The target is phosphoribosylglycinamide formyltransferase.

Target sequence: MSLRVAILLSGSGSNMAALADSMTGLHPARPCLVLSNVPGAGGLERAAERDIPTATVDHRPFKGDRAAFEAALQDRLVEAAPDLVCLAGFIRILTAPFIASWEGRMLNIHPSLLPKYRGLDTHARALAAGDIEAGCTVHEVTAELDDGPILGQARVPIRPGDTPDSLAARVLKAEHELYPSVLRRVAEGERSPLLLG

Starting antibody Fv, numbered sequentially along each chain: VH: QVQLQQSGPELVRPGVSVKISCKGSGHTSIYSEMHWVRQSHVKSLEWIGVIYIFVGVTNYNQRFKGKATMTVDKSSSTAYLELARLTSEDSAIYYCSRTPTDGDVPMEYWGQGTTLTVSS VL: DIMLTQSPLSLPVSLGDQASISCRSSQGLTGSSGVSPLEWYLQKPGQSPKLLIYKVSTRFSGVPDRFSGSGSGTDFILKISRVEAEDLGVYYCFQILTLQQTFGGGTKLEIK

Here is the predicted structure of the unmutated complex.
């Protein structure tokens, strides 16, 4: 029986598209829901084009009430009954009680070589530090931001003249390879880290 | 301390377009939302719309579709409101207001306002 | 669109008076958790609007406790227990239940 995968996003959904396109044929997993907290996010249209069910849980009415937002989010997830939740550019920080509901079943991709550059603006920070490499990390989500068990990393060279935008584009291509590869491994029961690059 | 600095007052002829800027400074995240609100003598406060800065997704008040275009330049932390085919009814003070996507309130920080006067 | 109707349009007071401002919605503002996403803003003369209260009754940081909000369904009230000179201006309610967010028409709090 194929693992059911829900994908959460806030934006254009390029990682969602890469994940969904990889889950074809005899793949051990299949997408069951794409959900956004942003009405009209491009990823919702991309999911609909792939015949994947979509949902929107707009966070704006829930500002100041994270529990109510997460209850609405959880209602949609429970309805879809996923085995695995993939965060793919989902902007909202989730609380510990919500994460505990999905312990061991929630993945995220972060655009740095964790543990370096937890948090925001990773490409600008790597360039400012004079790093010669950047990359991305897929990890299990825990209550500590960007600090769960690492399931994979992809290294990407920093080239002379890179801007944050040019580096981000190069790293994004690596994300589109890494996240689907880690997803397949996790769906096959493999949790040891995958290293690319 | 987040600060929003809007571009200066505009005096324009009917039928033209104008582009108002709103630049953030201080410790602001690109993972935030920018609202635009106008205040006219006739209609008081009107919500124009919101732009999700990181992704560029917009939600417009239906009454401003075709009139207003919201954009962002993430590298300069600047949001823009372009107003097209101006008439005297568009004369107003235009405000930007910003909040983190993960923040507790929808319109936390406000710009000083930009006065637009559309002449006869 | 959800219409918000404020009353009164003008509220003359003496300093130290109690003041009440009403906001009525054209439809119920109950969210999925039972929380209503209704806010109150104050615009002092010559200034930008500033947030006072969100979620009907939660005071924003730095807002004095003489301000209180209440209500449910379609009817919401902002109260000021003892009006001070710095409280003068125009009060607006605002809702974000739907994608078409709307302001009330405003209530001017002014000296008799």
């Amino acid at each position: 029986m194929s693992l059911r995968v829900a994908i959460l996003l806030s934006g254009s959904g390029s990682n969602m598209a890469a994940l969904a396109d990889s889950m074809t044929g005899l793949h051990p997993a299949r997408p069951c829901l794409v959900l956004s907290n942003v009405p009209g996010a491009g990823g919702l249209e991309r999911a609909a084009e792939r015949d994947i069910p979509t949902a929107t849980v707009d966070h704006r009415p829930f500002k100041g009430d994270r529990a109510a937002f997460e209850a609405a989010l959880q209602d949609r997830l429970v309805e879809a009954a996923p085995d695995l939740v993939c965060l793919a550019g989902f902007i909202r920080i989730l609380t510990a009680p919500f994460i505990a509901s999905w312990e061991g079943r929630m993945l995220n991709i972060h655009p740095s070589l964790l543990p370096k550059y937890r948090g925001l603006d990773t490409h600008a920070r790597a360039l400012a530090a004079g790093d010669i490499e950047a990359g991305c990390t897929v990890h299990e989500v825990t209550a500590e931001l960007d600090d769960g068990p690492i399931l994979g990393q992809a290294r990407v060279p920093i080239r002379p003249g890179d801007t944050p935008d040019s580096l981000a584009a190069r790293v994004l291509k690596a994300e589109h390879e890494l996240y689907p590869s880690v997803l397949r491994r996790v769906a096959e029961g493999e949790r040891s880290p995958l290293l690319l690059g | 301390q987040v600060q929003l600095q809007q571009s200066g007052p505009e005096l324009v002829r009917p039928g033209v377009s104008v582009k108002i800027s709103c630049k953030g400074s201080g410790h602001t995240s690109i993972y935030s939302e920018m609202h635009w609100v106008r205040q006219s003598h006739v209609k008081s406060l009107e919500w124009i719309g919101v732009i999700y800065i990181f992704v560029g997704v917009t939600n417009y008040n239906q009454r401003f579709k075709g009139k207003a275009t919201m954009t962002v330049d993430k590298s300069s932390s600047t949001a823009y409101l372009e107003l097209a085919r101006l008439t005297s009814e568009d004369s107003a003070i235009y405000y930007c207001s910003r909040t983190p996507t993960d923040g507790d309130v929808p319109m936390e920080y406000w710009g000083q306002g930009t006065t637009l006067t559309v002449s006869s | 669109d959800i219409m918000l109707t404020q009353s009164p349009l003008s509220l003359p007071v003496s300093l130290g008076d109690q003041a009440s401002i009403s906001c009525r919605s054209s439809q119920g503002l109950t969210g999925s958790s039972g929380v209503s996403p209704l806010e109150w803003y104050l615009q002092k003369p010559g200034q930008s609007p500033k947030l006072l209260i969100y979620k009907v009754s939660t005071r924003f940081s730095g807002v004095p406790d003489r301000f209180s909000g209440s209500g449910s369904g379609t009817d919401f009230i902002l109260k000021i227990s003892r009006v001070e000179a710095e409280d003068l201006g125009v009060y607006y309610c605002f809702q974000i239940l739907t994608l078409q967010q709307t302001f009330g028409g405003g209530t001017k709090l002014e000296i008799k």

All structures and binding changes described here are computational predictions, not laboratory measurements.

The first variant carries light-chain G31L, at a CDR-L1 glycine that makes no consistent contact with the target. It outperforms the starting design in silico. The leucine rests against target P61 and F62, and probably helps by covering nonpolar surface that glycine cannot reach. Elsewhere, heavy-chain I30 gains contact with target I91 and L120, while heavy-chain P100 and T101 lose backbone hydrogen bonds to the target. This variant becomes the best design so far.

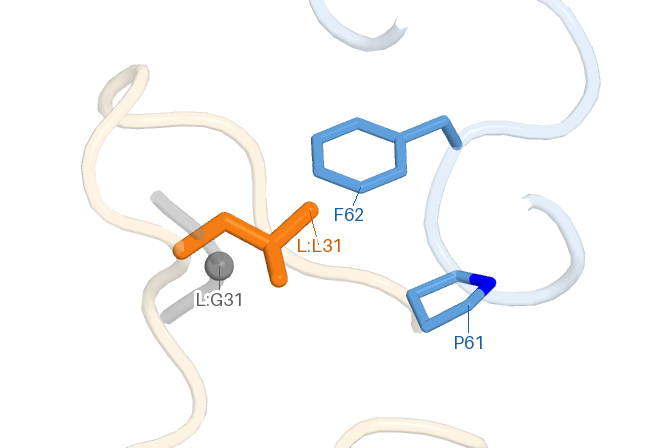
Light-chain G31L beside target P61 and F62, with the old side chain in gray, the new one in orange and target residues in blue. Only one of the repeated predictions is pictured each time, with dashes for its possible hydrogen bonds; the discussion ignores those that don't recur across predictions.

Heavy-chain Y31I replaces a CDR-H1 tyrosine lying against target I91, R92 and I93. Predicted binding is essentially unchanged, and the edit is not kept. The isoleucine touches target I91 and L120, both of which neighboring heavy-chain I30 now leaves. One set of nonpolar contacts appears to substitute for another, suggesting that the aromatic ring is dispensable.

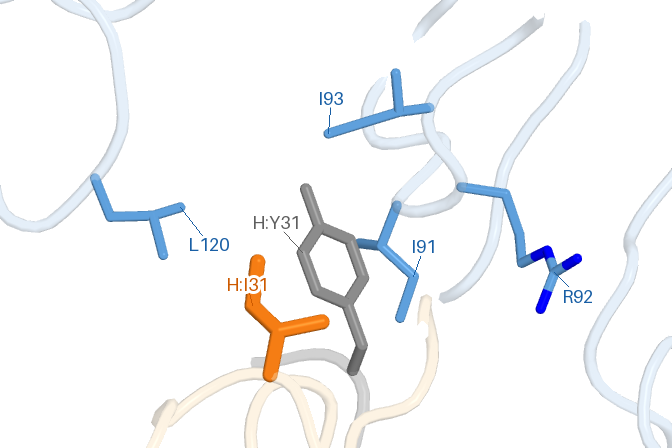
Heavy-chain Y31I with target I91, R92, I93 and L120.

Heavy-chain N59W changes a CDR-H2 asparagine that hydrogen-bonds to target R60 and the backbone of target P39. The variant ranks worse than the best design so far and is set aside. Tryptophan keeps the backbone bond and leans on P39, but the bond to R60 disappears, as does the contact between heavy-chain V57 and target A41. The large ring may be hard to accommodate without disturbing its neighbors.

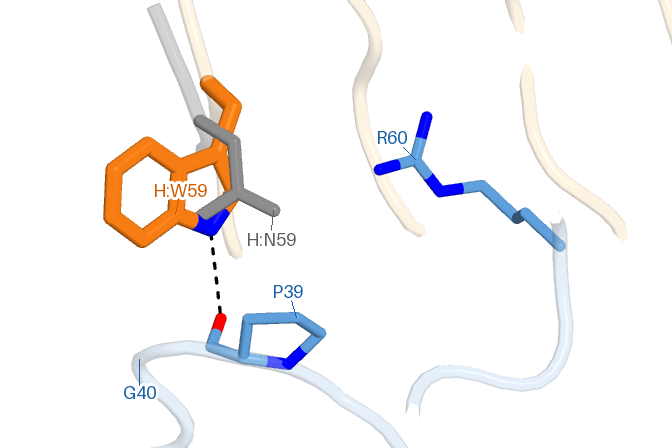
Heavy-chain N59W with target P39, G40 and R60.

Heavy-chain Y52E alters a CDR-H2 tyrosine that contacts target V38 and H59 and hydrogen-bonds to target R60. It ranks about level with the best design so far, so tyrosine stays. Glutamate still touches V38, hydrogen-bonds to H59 and forms a salt bridge with R60. That arginine also pairs with heavy-chain E33 but loses its bond to light-chain Q101. Charge pairing plausibly compensates for the missing ring.

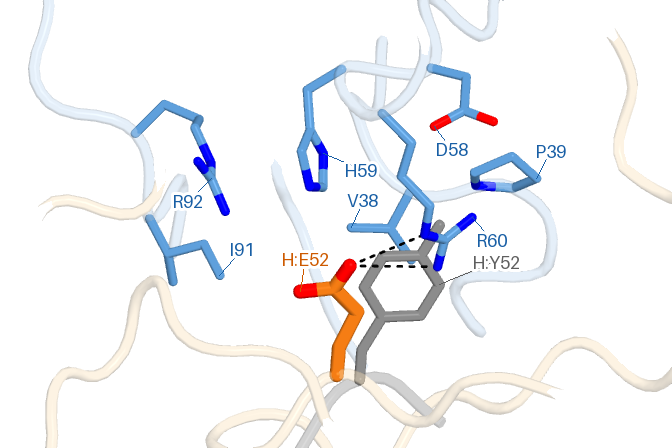
Heavy-chain Y52E with target residues including V38, H59 and R60.

Heavy-chain Y52N + light-chain Y54F changes the same tyrosine, the partner of target V38, H59 and R60, together with a framework tyrosine lying against target K63 and G64. Predicted binding is sharply reduced, and both edits are dropped. The asparagine only grazes target V38 and I91, and the phenylalanine retains G64 alone. Hydrogen bonds from heavy-chain N59 and D104 and light-chain Q101 are also lost. Asparagine, shorter than glutamate and uncharged, may be unable to hold H59 and R60, although the effects of the two edits cannot be separated.

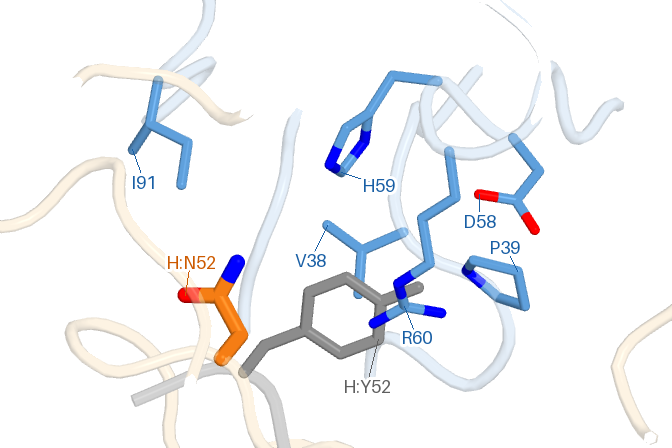
Heavy-chain Y52N with target residues including V38, H59, R60 and I91.

Heavy-chain N59Y + light-chain L97P replaces the asparagine bonded to target P39 and R60, and a CDR-L3 leucine in marginal contact with target P61. The pair underperforms severely in silico and is discarded. The modelled complex is too uncertain for new contacts to be read. Another bulky ring at heavy-chain position 59 could be responsible, as could a proline distorting CDR-L3.

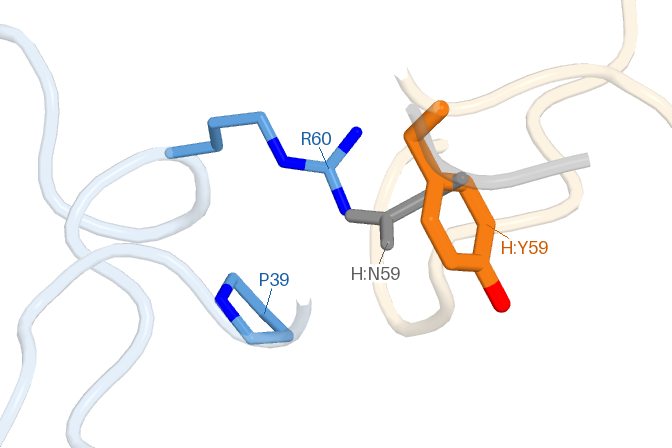
Heavy-chain N59Y with target P39 and R60.

Heavy-chain Y31E + V50G changes the tyrosine against target I91, R92 and I93, and a CDR-H2 valine that just brushes target R60. Together they are expected neither to help nor to hurt, and neither is retained. The glutamate forms salt bridges with target R66 and R92 and hydrogen-bonds to the backbone of target I93, while the glycine makes no lasting contact. Light-chain L31 loses target P61, and light-chain Q101 loses target R60. Gains at the basic patch may offset these losses.

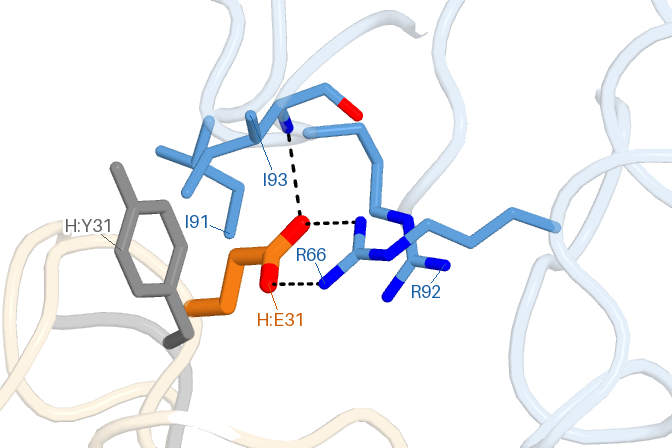
Heavy-chain Y31E with target R66, I91, R92 and I93.

Heavy-chain T58P + T101D replaces threonines in CDR-H2 and CDR-H3, neither of which consistently touches the target in the best design so far. The combination is expected to enhance affinity, and both edits are carried forward alongside light-chain G31L. Neither new residue has a persistent contact, but heavy-chain E33, V50 and Y52 settle against target H59, R60 and P39, respectively. Heavy-chain N59 loses its bond to target R60, which therefore seems dispensable, and heavy-chain D104 loses a salt bridge with target R92. Proline may stiffen its loop and aspartate may suit the basic surface nearby, but the contacts do not show which edit matters.

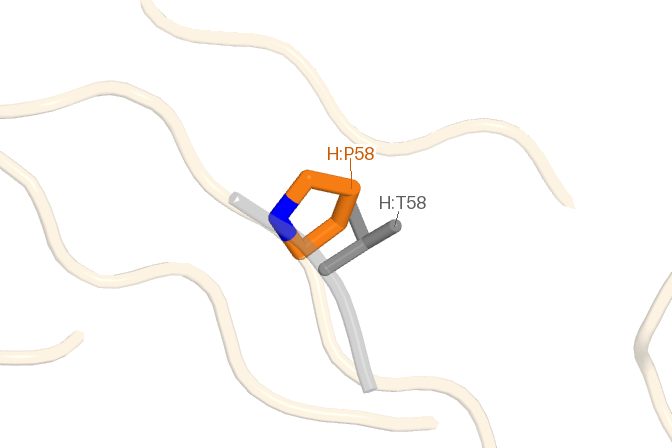
Heavy-chain T58P, with no target residue close enough to be drawn.

Heavy-chain V55N changes a CDR-H2 valine nestled against target S10, G11 and V38. Predicted binding is reduced relative to the new best design so far, and valine is retained. Asparagine hydrogen-bonds to the S10 backbone and still touches G11, but leaves V38. Heavy-chain E33 and Y52 also lose their recently gained packing. The new bond probably fails to repay the loss of nonpolar contact and the cost of removing water from an amide.

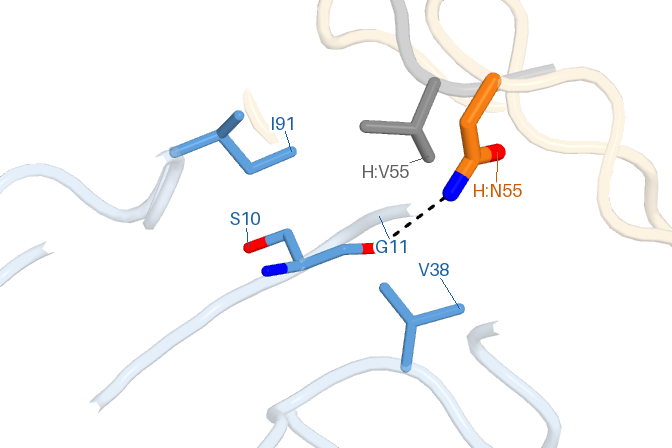
Heavy-chain V55N with target S10, G11, V38 and I91.

Heavy-chain T99E alters a CDR-H3 threonine in faint contact with target K63. The ranking hardly moves, and the edit is not adopted. Glutamate does form a salt bridge with K63, but the attraction may only balance the water that both charged groups give up.

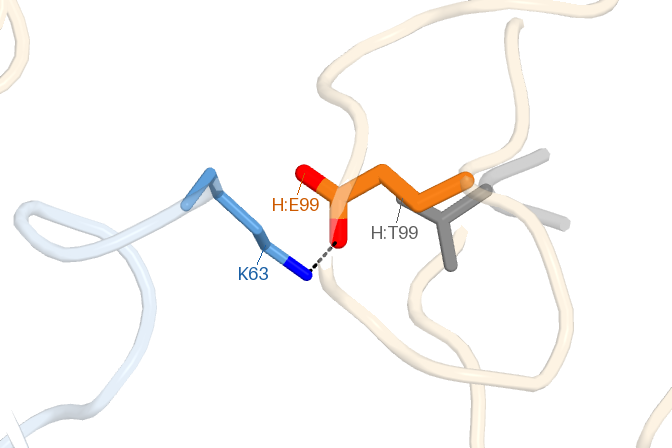
Heavy-chain T99E with target K63.

Heavy-chain G103I adds a side chain to a CDR-H3 glycine whose backbone hydrogen-bonds to target K63. The edit is expected to hurt and goes no further. Isoleucine reaches target H59 and R92, but the K63 bond is gone, along with bonds from heavy-chain D102 to target R66 and heavy-chain D104 to target G64. The branched side chain likely pushes the loop out of a close backbone fit that glycine permits.

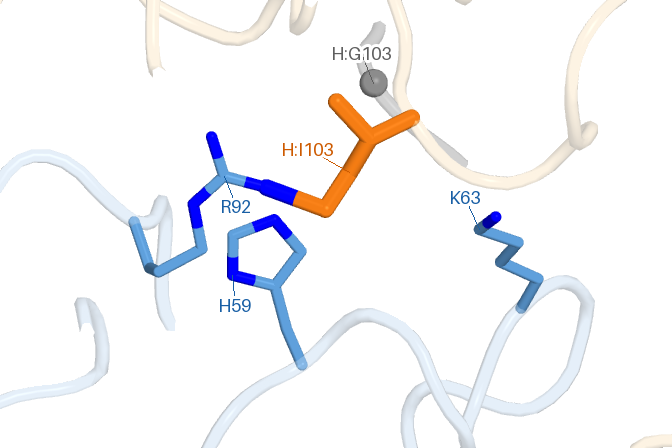
Heavy-chain G103I with target H59, K63 and R92.

Heavy-chain H27S replaces a CDR-H1 histidine with no regular target partner. It performs comparably to the best design so far in silico and is not kept. Serine has no partner either, consistent with a position outside the interface.

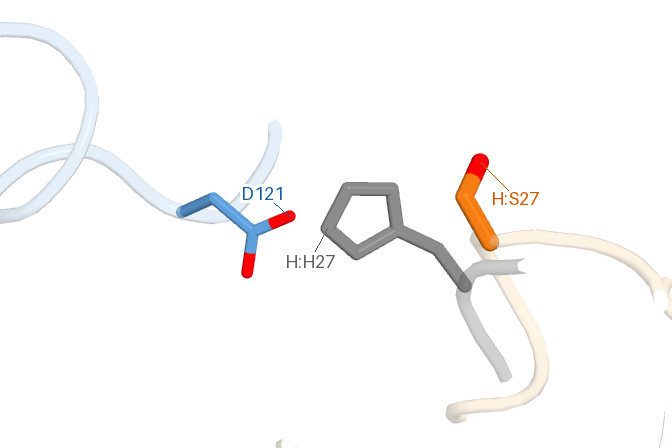
Heavy-chain H27S with target D121.

Heavy-chain I30R changes a CDR-H1 isoleucine that touches target I91 and L120. Predicted affinity stays about the same, leaving isoleucine in place. Arginine touches the same residues, presumably using the nonpolar stretch of its side chain.

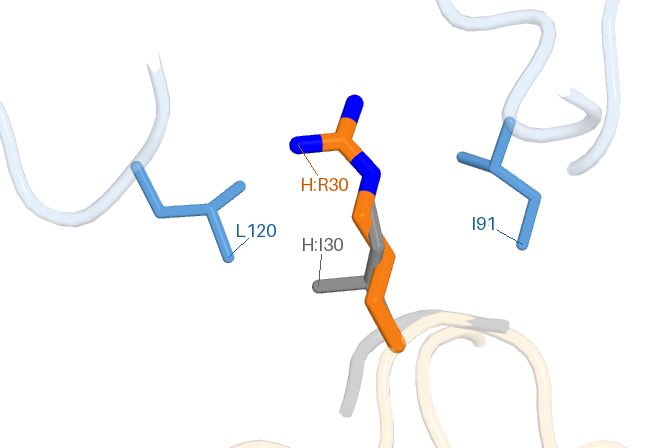
Heavy-chain I30R with target I91 and L120.

Heavy-chain V50F enlarges the valine that now lies against target R60. The variant ranks far worse and is rejected. Phenylalanine still contacts R60, but heavy-chain Y52 loses its hydrogen bond to that arginine, and heavy-chain E33 loses its hold on target H59. The ring probably crowds this polar network, and new bonds from heavy-chain Y31 and light-chain T98 do not appear to compensate.

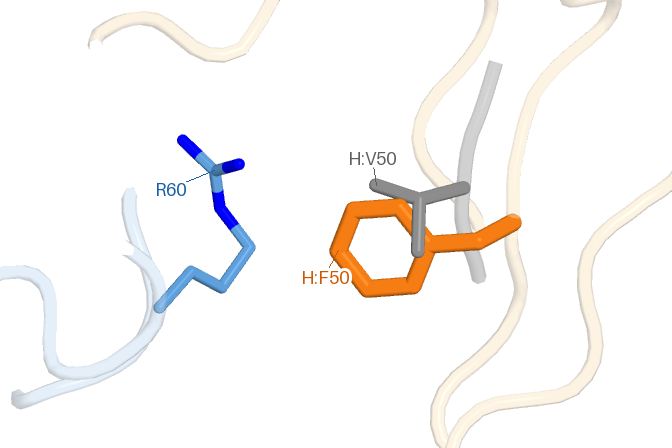
Heavy-chain V50F with target R60.

The best design overall combines light-chain G31L with heavy-chain T58P + T101D. It ranks far better than the starting design, and its interface is predicted with confidence.

Final sequence: VH: QVQLQQSGPELVRPGVSVKISCKGSGHTSIYSEMHWVRQSHVKSLEWIGVIYIFVGVPNYNQRFKGKATMTVDKSSSTAYLELARLTSEDSAIYYCSRTPDDGDVPMEYWGQGTTLTVSS VL: DIMLTQSPLSLPVSLGDQASISCRSSQGLTLSSGVSPLEWYLQKPGQSPKLLIYKVSTRFSGVPDRFSGSGSGTDFILKISRVEAEDLGVYYCFQILTLQQTFGGGTKLEIK

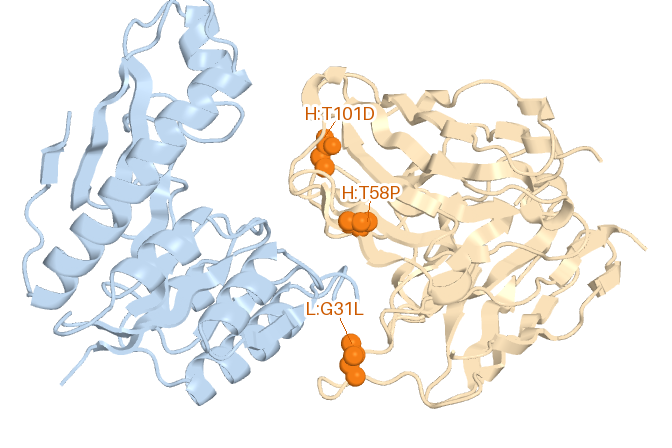
The final complex, with the target in pale blue, the binder in pale orange and side chains that differ from the start as orange spheres.

The predictions favor a binder that surrounds the target segment from H59 to R66. Heavy-chain E33 and Y52 and light-chain Q101 supply polar partners for target H59 and R60, with glutamate an acceptable substitute at heavy-chain 52. Glycine at heavy-chain 103, flanked by D102 and D104, supports hydrogen bonding to target K63, G64 and R66. Nonpolar side chains are favored at light-chain 31, against target P61 and F62, and at heavy-chain 55, against target S10, G11 and V38. Heavy-chain P58 and D101 are favored as a pair, apparently acting indirectly.

Heavy-chain positions 27, 30, 31 and 99 tolerate the substitutions tried, and added salt bridges do not by themselves guarantee better predicted binding. The predictions argue against bulk at heavy-chain 50, 59 and 103 and against asparagine at heavy-chain 55. Heavy-chain Y52N and light-chain Y54F and L97P also warrant caution, although each was examined only alongside another edit.